Researcher: The target is a GNAT family acetyltransferase from Paenibacillus: MNDQLVLSNPSIELKDSYLSFYQEWKQSGEDMVPWVIEKDPENFEDMITWLNNNKQGMNTNGFVANSTYWLVANQIVVGAVNIRHELTDKLFHSGGHIGYGIRPSERWKGYAKELLRLALLKSKRLGILKVLF

The starting nanobody, numbered sequentially along its chain, is: QVQLQESGGGLVQAGGSLRLSCAASGTLSLIIAMGWYRQAPGKERELVASILIGGITIYADSVKGRFTISRDNAKNTVYLQMNSLKPEDTAVYYCAVLVGRGRSPDGTKTYWGQGTQVTVSS

Backbone model:
């Protein structure tokens, strides 16, 4: 596996690649994972603002603060991860601290393992690893 | 689907050592992290140590330099070497394993052991 995988903050610089990623998920008919990628990116800046508000715990409709990152391989968005900053009773019994997914066409390249490794490092920087479980 | 077998707890004098083991078995897709939590009477459960995919370790400040976490990937077993034990380390110690479940919605799950008692006497 080439080692040019990074977790990126959602950004306008990745717009065209993210739209391709989003359309692939939509066309696949699979559940879109993590749930945040269901957010319609038609107004891309509104989507970015919404994701940033989630990170700050704003406008979450009672959901916990959560951070979203995109997995980028060679300038291409290949996956996404959503890290919940705390574990409520509902999350404990459902999706846990981390939701993640790899776009259908980029699976079976070891990207999920690397995505999760990078997500745990981000969780450490957010200070949530001590409550991850 | 995942079972955790904990061992190694017991009674020890202050300054002594114990080694905890936790073997994970069952339907294991991808182990993201393995670790140890503890809960003393009247307190909340707290992280003691965790070992992440890729070998990165994390320790609570109260145990740094005294406890060492390690993992045997072939046996899916995590170990906690506890040295220089203090009465305040007295607690039930729980093994925890975080597993990725592929592409399922929000695809991680935590499995917990039943806990093992560690008692450190003065």
């Amino acid at each position: 596996m080439n080692d040019q995988l990074v977790l990126s903050n959602p950004s306008i610089e990745l717009k065209d690649s993210y739209l391709s990623f989003y359309q692939e998920w939509k066309q696949s008919g699979e559940d879109m994972v993590p749930w945040v990628i269901e957010k319609d990116p038609e107004n891309f800046e509104d989507m970015i603002t919404w994701l940033n508000n989630n990170k700050q715990g704003m406008n979450t409709n009672g959901f916990v603060a959560n951070s979203t990152y995109w997995l980028v391989a060679n300038q291409i968005v290949v996956g996404a991860v959503n890290i919940r900053h705390e574990l409520t009773d509902k999350l404990f019994h459902s999706g846990g601290h981390i939701g993640y997914g790899i776009r259908p066409s980029e699976r079976w390249k070891g990207y999920a393992k690397e995505l999760l490794r990078l997500a745990l490092l981000k969780s450490k920087r957010l200070g949530i690893l001590k409550v991850l479980f | 689907q995942v079972q955790l077998q904990e061992s190694g707890g017991g009674l020890v004098q202050a300054g002594g050592s114990l080694r905890l083991s936790c073997a994970a078995s069952g339907t294991l897709s991808l182990i993201i992290a393995m670790g140890w939590y503890r809960q003393a009477p009247g307190k909340e459960r707290e992280l003691v140590a965790s070992i992440l995919i890729g070998g990165i370790t994390i320790y609570a400040d109260s145990v740094k330099g005294r406890f060492t976490i390690s993992r045997d990937n072939a046996k899916n077993t995590v170990y906690l070497q506890m040295n220089s034990l203090k009465p305040e380390d007295t607690a039930v110690y729980y093994c925890a394993v975080l597993v990725g479940r592929g592409r399922s919605p929000d695809g991680t799950k935590t499995y917990w052991g039943q806990g093992t008692q560690v008692t450190v006497s003065s």

Modeller: Every structure and outcome here is a computed view of the interface, not a laboratory measurement.

Researcher: For predicted binding, is L52T+I53W an upgrade or a downgrade?

Modeller: A downgrade. In CDR2, a leucine becomes small and polar while its neighbour gains a bulky ring. Neither this variant nor the starting design settles into a reliable pose, so contacts cannot explain the result. The start remains the reference, our best design so far.

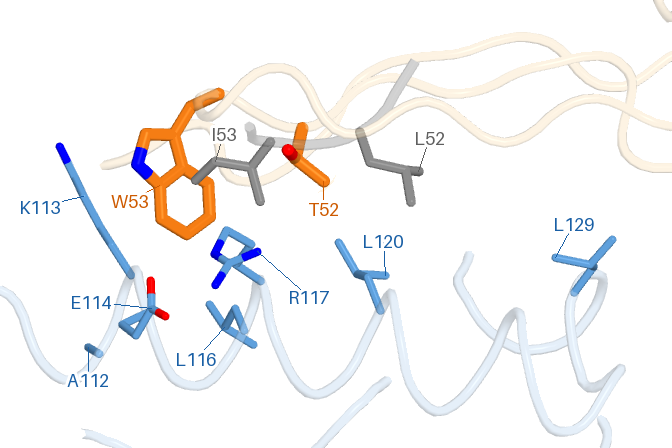
L52T+I53W near target Lys113, Leu116, Arg117 and Leu120, with old side chains gray, new ones orange and target residues blue. Throughout, dashed lines are the polar contacts of just the one model drawn; the text follows the consensus of the predictions, so the two can differ.

Researcher: Does the S50R+T110M variant lose predicted affinity?

Modeller: Yes, it does. CDR2 gains a long, positive side chain and CDR3 a flexible, hydrophobic one. The nanobody's placement is still too uncertain to say why.

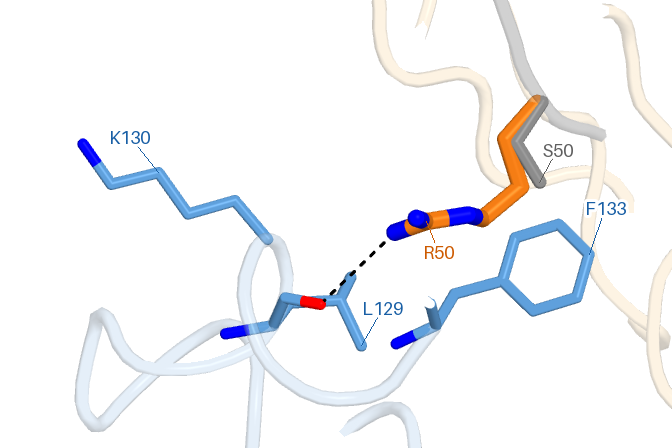
S50R with target Leu129, Lys130 and Phe133, the old binder laid onto the new pose.

Researcher: Could R101F+T108H strengthen binding?

Modeller: No, it is predicted to weaken it. Both mutations put rings into CDR3, and one removes a positive charge. Again there is no dependable pose to interpret, and the start stays the reference.

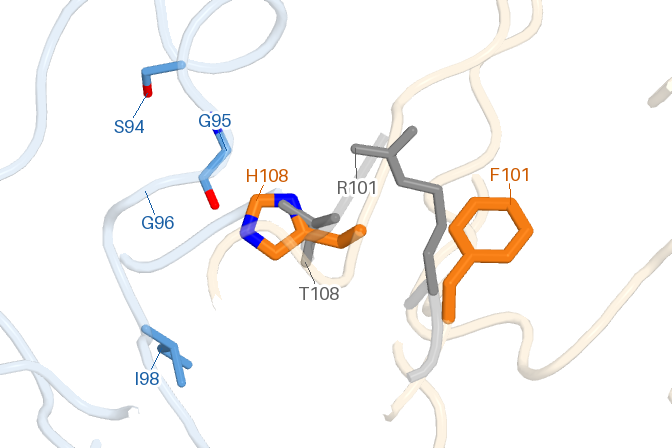
R101F+T108H with target Ser94, Gly95, Gly96 and Ile98, the old binder laid onto the new pose.

Researcher: How does I53L+R103Y alter recognition of the target?

Modeller: Predicted recognition improves, and a defined pose appears. Leu53 in CDR2 lies against the target's helix at Lys113, Leu116 and Arg117, while Tyr103 in CDR3 meets target Ile102 and Arg107. Tyrosine plausibly suits that positive neighbour better than another arginine would, though either mutation could be responsible. Both enter the reference.

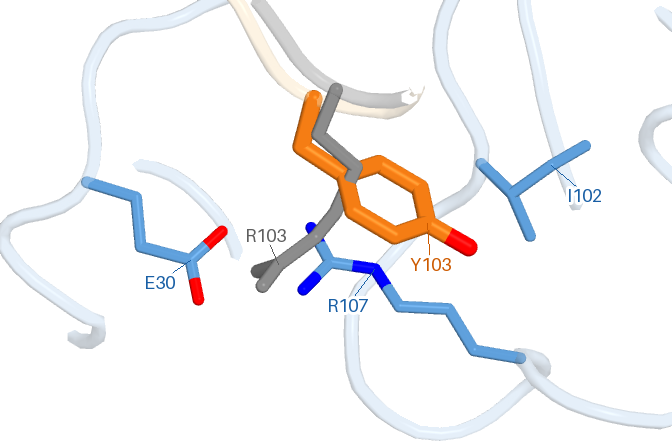
R103Y with target Glu30, Ile102 and Arg107.

Researcher: What happens to binding when the nanobody carries L30G+G107D?

Modeller: Predicted binding deteriorates sharply, and the pose becomes unreliable. In the reference, Leu30 in CDR1 rests on target Lys113 and Leu116, and Gly107 in CDR3 brushes target Ile98, Gly99 and Tyr100. Glycine removes the leucine's hydrophobic surface, while aspartate may crowd the target's strand.

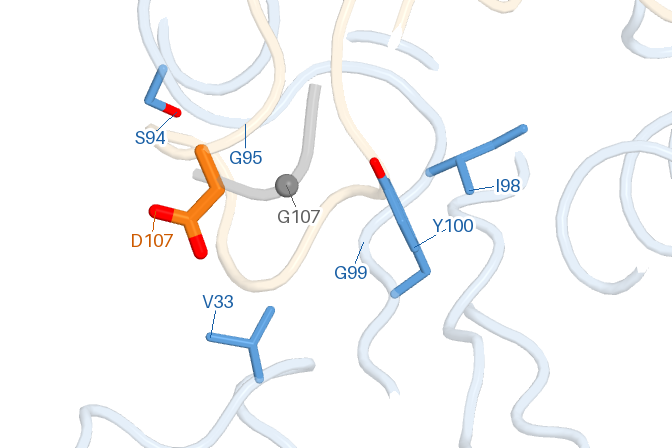
G107D with target Ile98, Gly99 and Tyr100, the variant laid onto the earlier pose.

Researcher: Is the predicted effect of L30F+Y103G on affinity positive, negative or null?

Modeller: Negative, again with no trustworthy pose. Glycine removes the binder's ring from target Ile102 and Arg107, and phenylalanine may fit less well than leucine against target Lys113 and Leu116. The two effects cannot be separated.

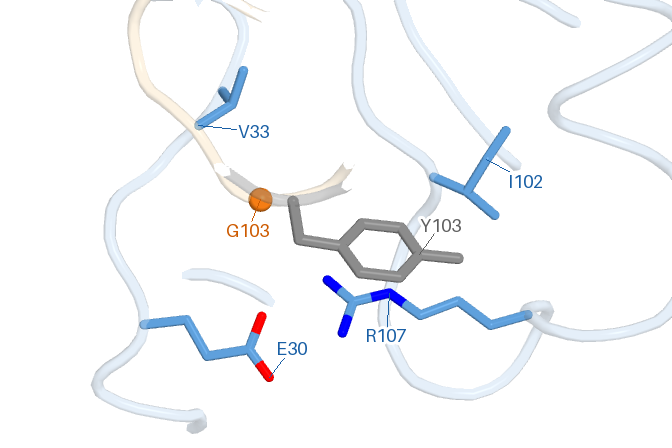
Y103G with target Glu30, Val33, Ile102 and Arg107.

Researcher: Is I58F+P105S a predicted upgrade or downgrade?

Modeller: A large upgrade, with a shifted pose. In CDR2, Ile58 touched target Leu129, and Phe58 also reaches Lys130 and Val131. In CDR3, Pro105 lay against target Asp31, whereas Ser105 sits along target Gly99 and Tyr100, hydrogen bonding to the latter's backbone. Serine offers a backbone NH and a hydroxyl that proline lacks, which may suit a strand edge.

The binder's framework Tyr37 also gains a hydrogen bond to the backbone of target Phe133, and its Leu52 reaches target Leu132, although its Ile32 leaves target Leu120. The pair shares the credit and joins the reference.

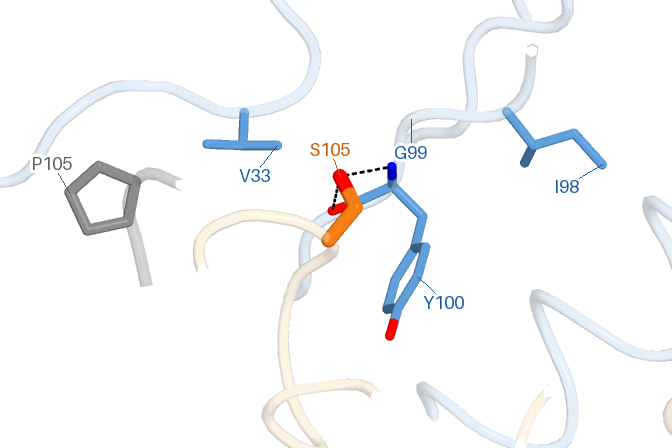
P105S with target Val33, Ile98, Gly99 and Tyr100, the old binder laid onto the new pose.

Researcher: Does S50L+S105W cost any predicted affinity?

Modeller: Yes, affinity falls. Leu50 adds target Leu129 to the Phe133 contact that serine made. Trp105 keeps the backbone pairing with target Tyr100 but loses serine's other hydrogen bond and its contact with Gly99. Binder Tyr37 and Leu52 also lose target Phe133's backbone and Leu132 respectively, suggesting that the added bulk disturbs the fit.

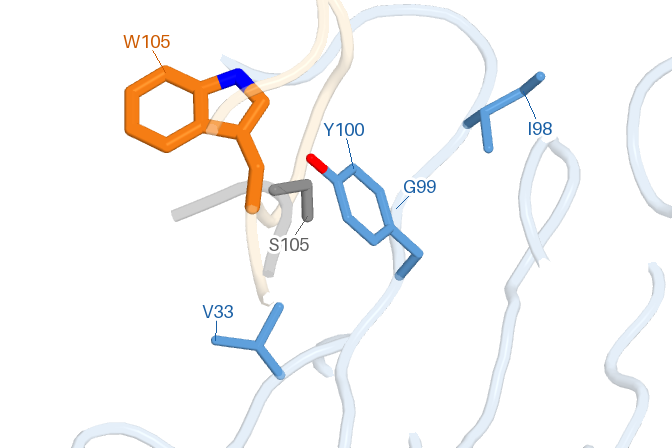
S105W with target Val33, Ile98, Gly99 and Tyr100.

Researcher: Could L52V+I56V tighten binding?

Modeller: No, it is expected to loosen it. In CDR2, Leu52 covers target Leu120, Leu129 and Leu132, but valine keeps only Leu120. Ile56 covers target Leu120, Lys124 and Leu129, but valine keeps only Lys124. The shorter side chains seem to underfill this hydrophobic patch, despite a new backbone hydrogen bond from binder Thr57 to target Lys124.

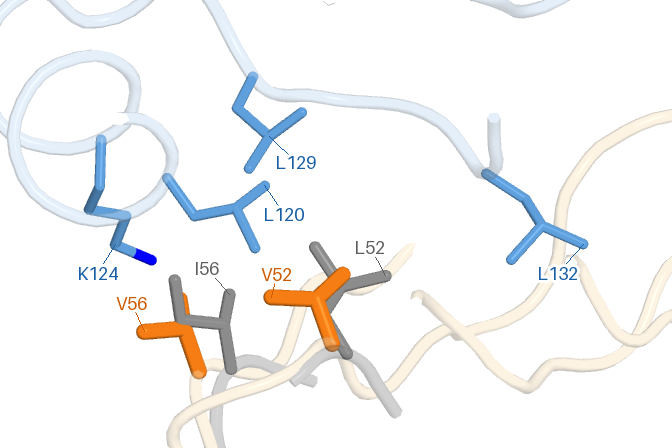
L52V+I56V with target Leu120, Lys124, Leu129 and Leu132.

Researcher: How does G100E+S105D change recognition?

Modeller: Predicted recognition becomes much worse, and the pose moves. Binder Gly100 only grazed target Tyr100, while glutamate hydrogen bonds to it and touches target Leu116. Asp105, however, leaves the strand for target Pro34 and Trp35. The new contacts apparently cannot replace the lost pairing, and binder Leu53 and Ile56 give up helix contacts too.

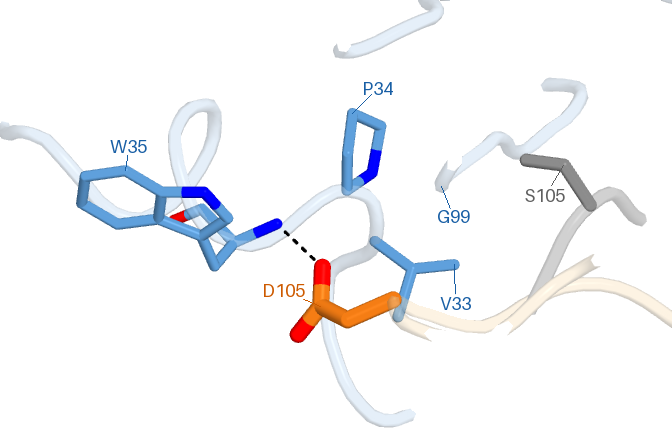
S105D with target Val33, Pro34, Trp35 and Gly99, the old binder laid onto the new pose.

Researcher: What happens to binding with F58W+D106L?

Modeller: It deteriorates in the prediction. Of Phe58's partners on the target, Trp58 keeps Leu129 but loses Lys130 and Val131. Leu106 in CDR3 removes a like-charge pairing with target Asp31, yet only skims target Val33, Ile98 and Gly99. The pose shifts and binder Leu52 leaves target Leu132, so any electrostatic relief seems outweighed by poorer packing.

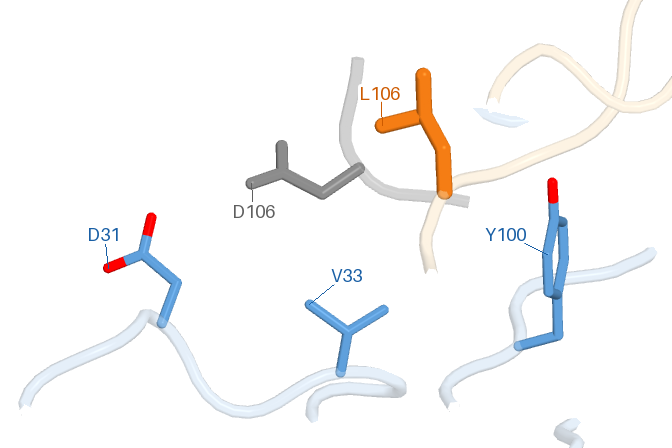
D106L with target Asp31, Val33 and Tyr100.

Researcher: Is the expected effect of L53R+F58N positive, negative or null?

Modeller: Strongly negative. Leu53 lay against target Lys113 and Leu116, whereas arginine loses Leu116 and brings its positive charge close to Lys113. Asn58 gives up the ring's contacts with target Leu129 through Val131 and touches Lys124 in a shifted pose. Repulsion and lost hydrophobic contact could both contribute.

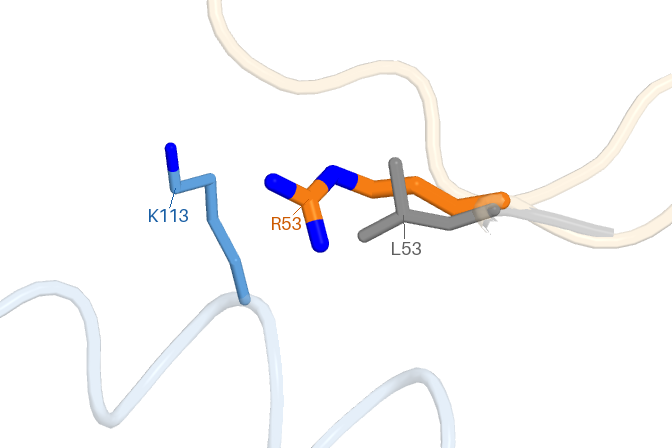
L53R with target Lys113, the old binder laid onto the new pose.

Researcher: Would S105F+D106L be an upgrade or a downgrade?

Modeller: A large predicted downgrade. Phe105 rests on target Val33, without serine's hydrogen bonds to target Tyr100. Leu106 again removes the charge beside target Asp31 but makes only slight contact, now with Tyr100. The pose shifts and CDR2 loses contacts as well, consistent with the strand pairing helping to position the whole nanobody.

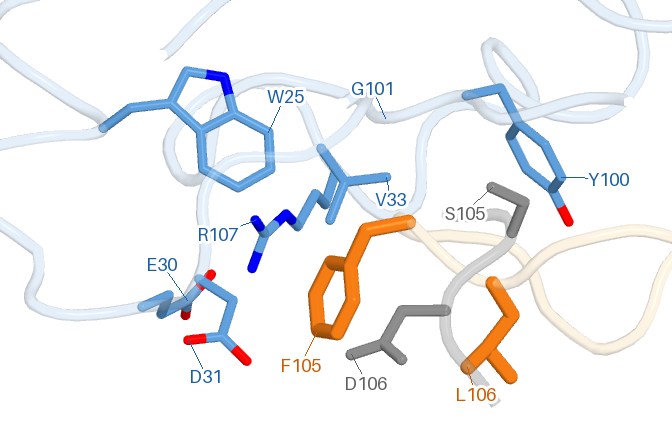
S105F+D106L with target Asp31, Val33 and Tyr100.

Researcher: Does the L53R+T110H variant lose affinity?

Modeller: Yes, a great deal, by prediction. Thr110 hardly reached target Phe133, while histidine lies against Leu132 and Phe133 and hydrogen bonds to Leu132's backbone. But Arg53 again sits near target Lys113, and binder Leu52 and Ile56 lose hydrophobic contacts as the pose moves. Both Arg53 variants fare badly, which points to the like charges, though neither isolates them.

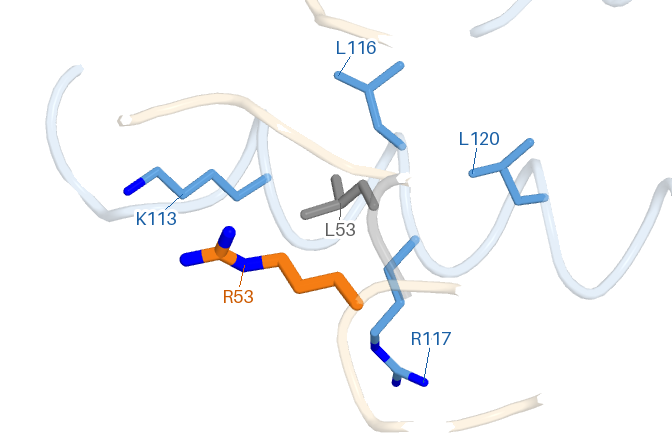
L53R with target Lys113, Leu116, Arg117 and Leu120.

Researcher: Could L30I+R101G boost binding?

Modeller: Yes, it is predicted to. In the reference, Leu30 touches only target Lys113, while Ile30 also reaches Ala112 and Leu116. Binder Arg101 merely brushed target Tyr100 and Trp108, and glycine makes a backbone hydrogen bond to Tyr100. A closer helix fit or a freer CDR3 may explain the gain, despite lost contacts with target Val131 and between binder Ser50 and target Phe133. Both mutations join the reference.

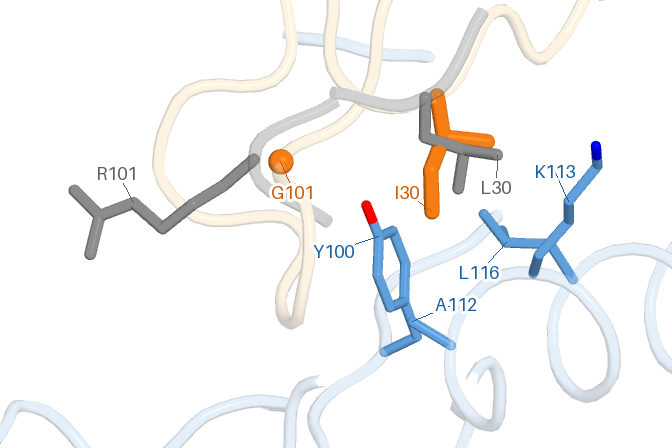
L30I+R101G with target Tyr100, Ala112, Lys113 and Leu116.

Researcher: What does L98F+S104P do to recognition?

Modeller: Predicted recognition worsens greatly, leaving no reliable pose. In the reference's CDR3, Leu98 meets target Leu132 and Phe133, and Ser104 touches target Val33 and makes a backbone hydrogen bond to Tyr100. Phenylalanine may be too bulky, or proline, rigid and lacking an NH, may disrupt the loop's pairing.

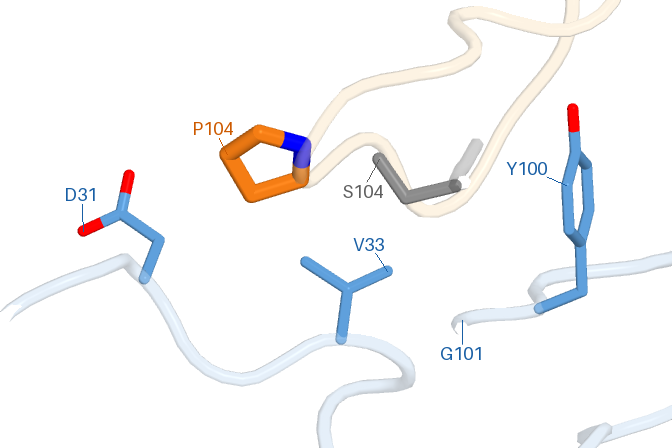
S104P with target Asp31, Val33, Tyr100 and Gly101, the variant laid onto the earlier pose.

Researcher: What happens to binding with G102P+S104G?

Modeller: It stays about level in the prediction. Binder Gly102 just grazed target Trp108 and Ala112, and proline rests against Trp108. Gly104 loses serine's hydrogen bond and only brushes the target, while binder Asp106 gains contact with target Pro34 and a hydrogen bond to Trp35's backbone. Gains and losses may cancel, and the reference stands.

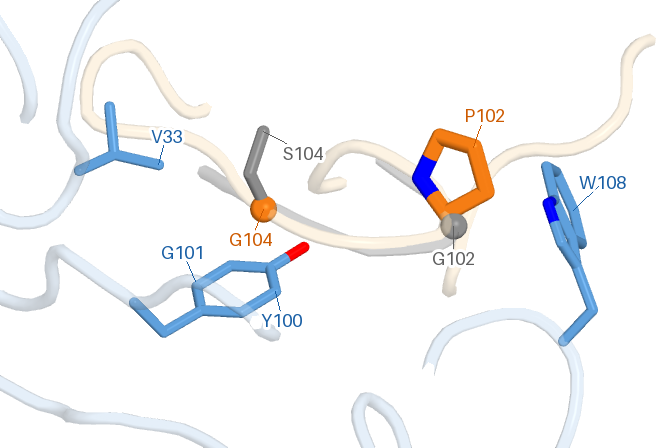
G102P+S104G with target Val33, Tyr100, Gly101 and Trp108.

Researcher: Is the predicted effect of S29D+G102P positive, negative or null?

Modeller: Essentially null. Position 29 in CDR1 has no consistent target contact as serine or aspartate. Pro102 again meets target Trp108, while binder Ile56 loses target Leu129. Proline seems tolerated here without clear benefit, and neither mutation is kept.

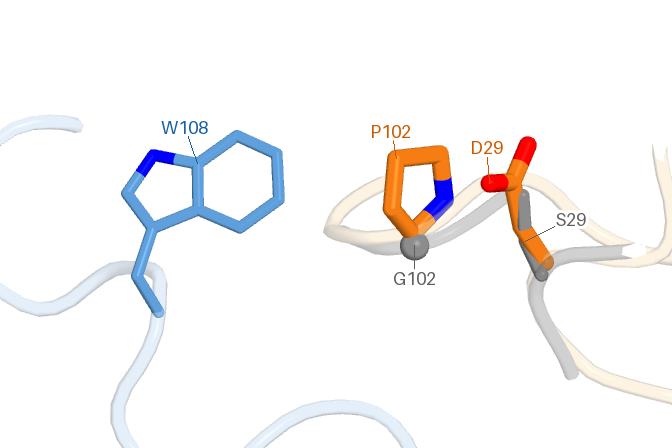
S29D+G102P with target Trp108.

Researcher: Which design is best overall?

Modeller: The one carrying L30I+I53L+I58F+R101G+R103Y+P105S. It is predicted to bind far better than the start, with a confidently modelled interface: QVQLQESGGGLVQAGGSLRLSCAASGTLSIIIAMGWYRQAPGKERELVASILLGGITFYADSVKGRFTISRDNAKNTVYLQMNSLKPEDTAVYYCAVLVGGGYSSDGTKTYWGQGTQVTVSS

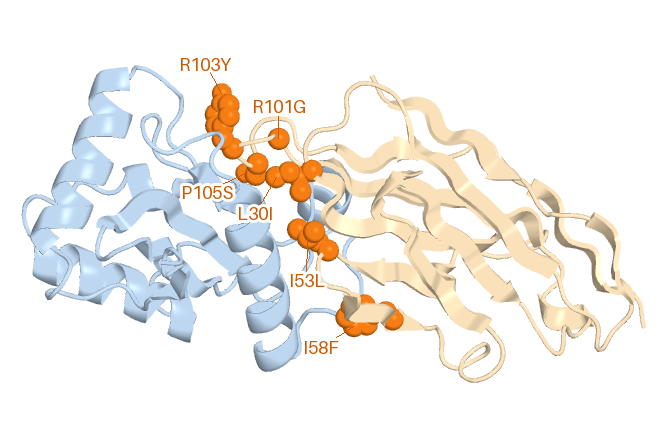
The final complex, with the target pale blue, the binder pale orange and side chains that differ from the start as orange spheres.

Researcher: What does this target want from a binder?

Modeller: The predictions favor hydrophobic packing combined with backbone pairing, though the mutations came in pairs, so individual preferences are inferred.

On the target's helix, they favor aliphatic side chains, binder Ile30 and Leu53, against Lys113 and Leu116. Binder Leu52 and Ile56 supply the length to cover target Leu120 and Leu129, with Phe58 alongside. Binder Leu98 meets target Leu132 and Phe133, and binder Tyr37 hydrogen bonds to Phe133's backbone.

In CDR3, they favor small residues, Gly101, Ser104 and Ser105, whose backbones hydrogen bond to target Tyr100. The aromatic Tyr103 pairs its backbone with target Ile102 and lies against target Arg107 and Trp108.

They disfavor variants with positive charge at binder position 53, glycine or phenylalanine at 30, shorter side chains at 52 and 56, tryptophan or asparagine at 58, proline at 104, or bulky or acidic residues at 105. Above all, they suggest avoiding new contacts that come at the expense of the hydrophobic patch or the pairing with target Tyr100.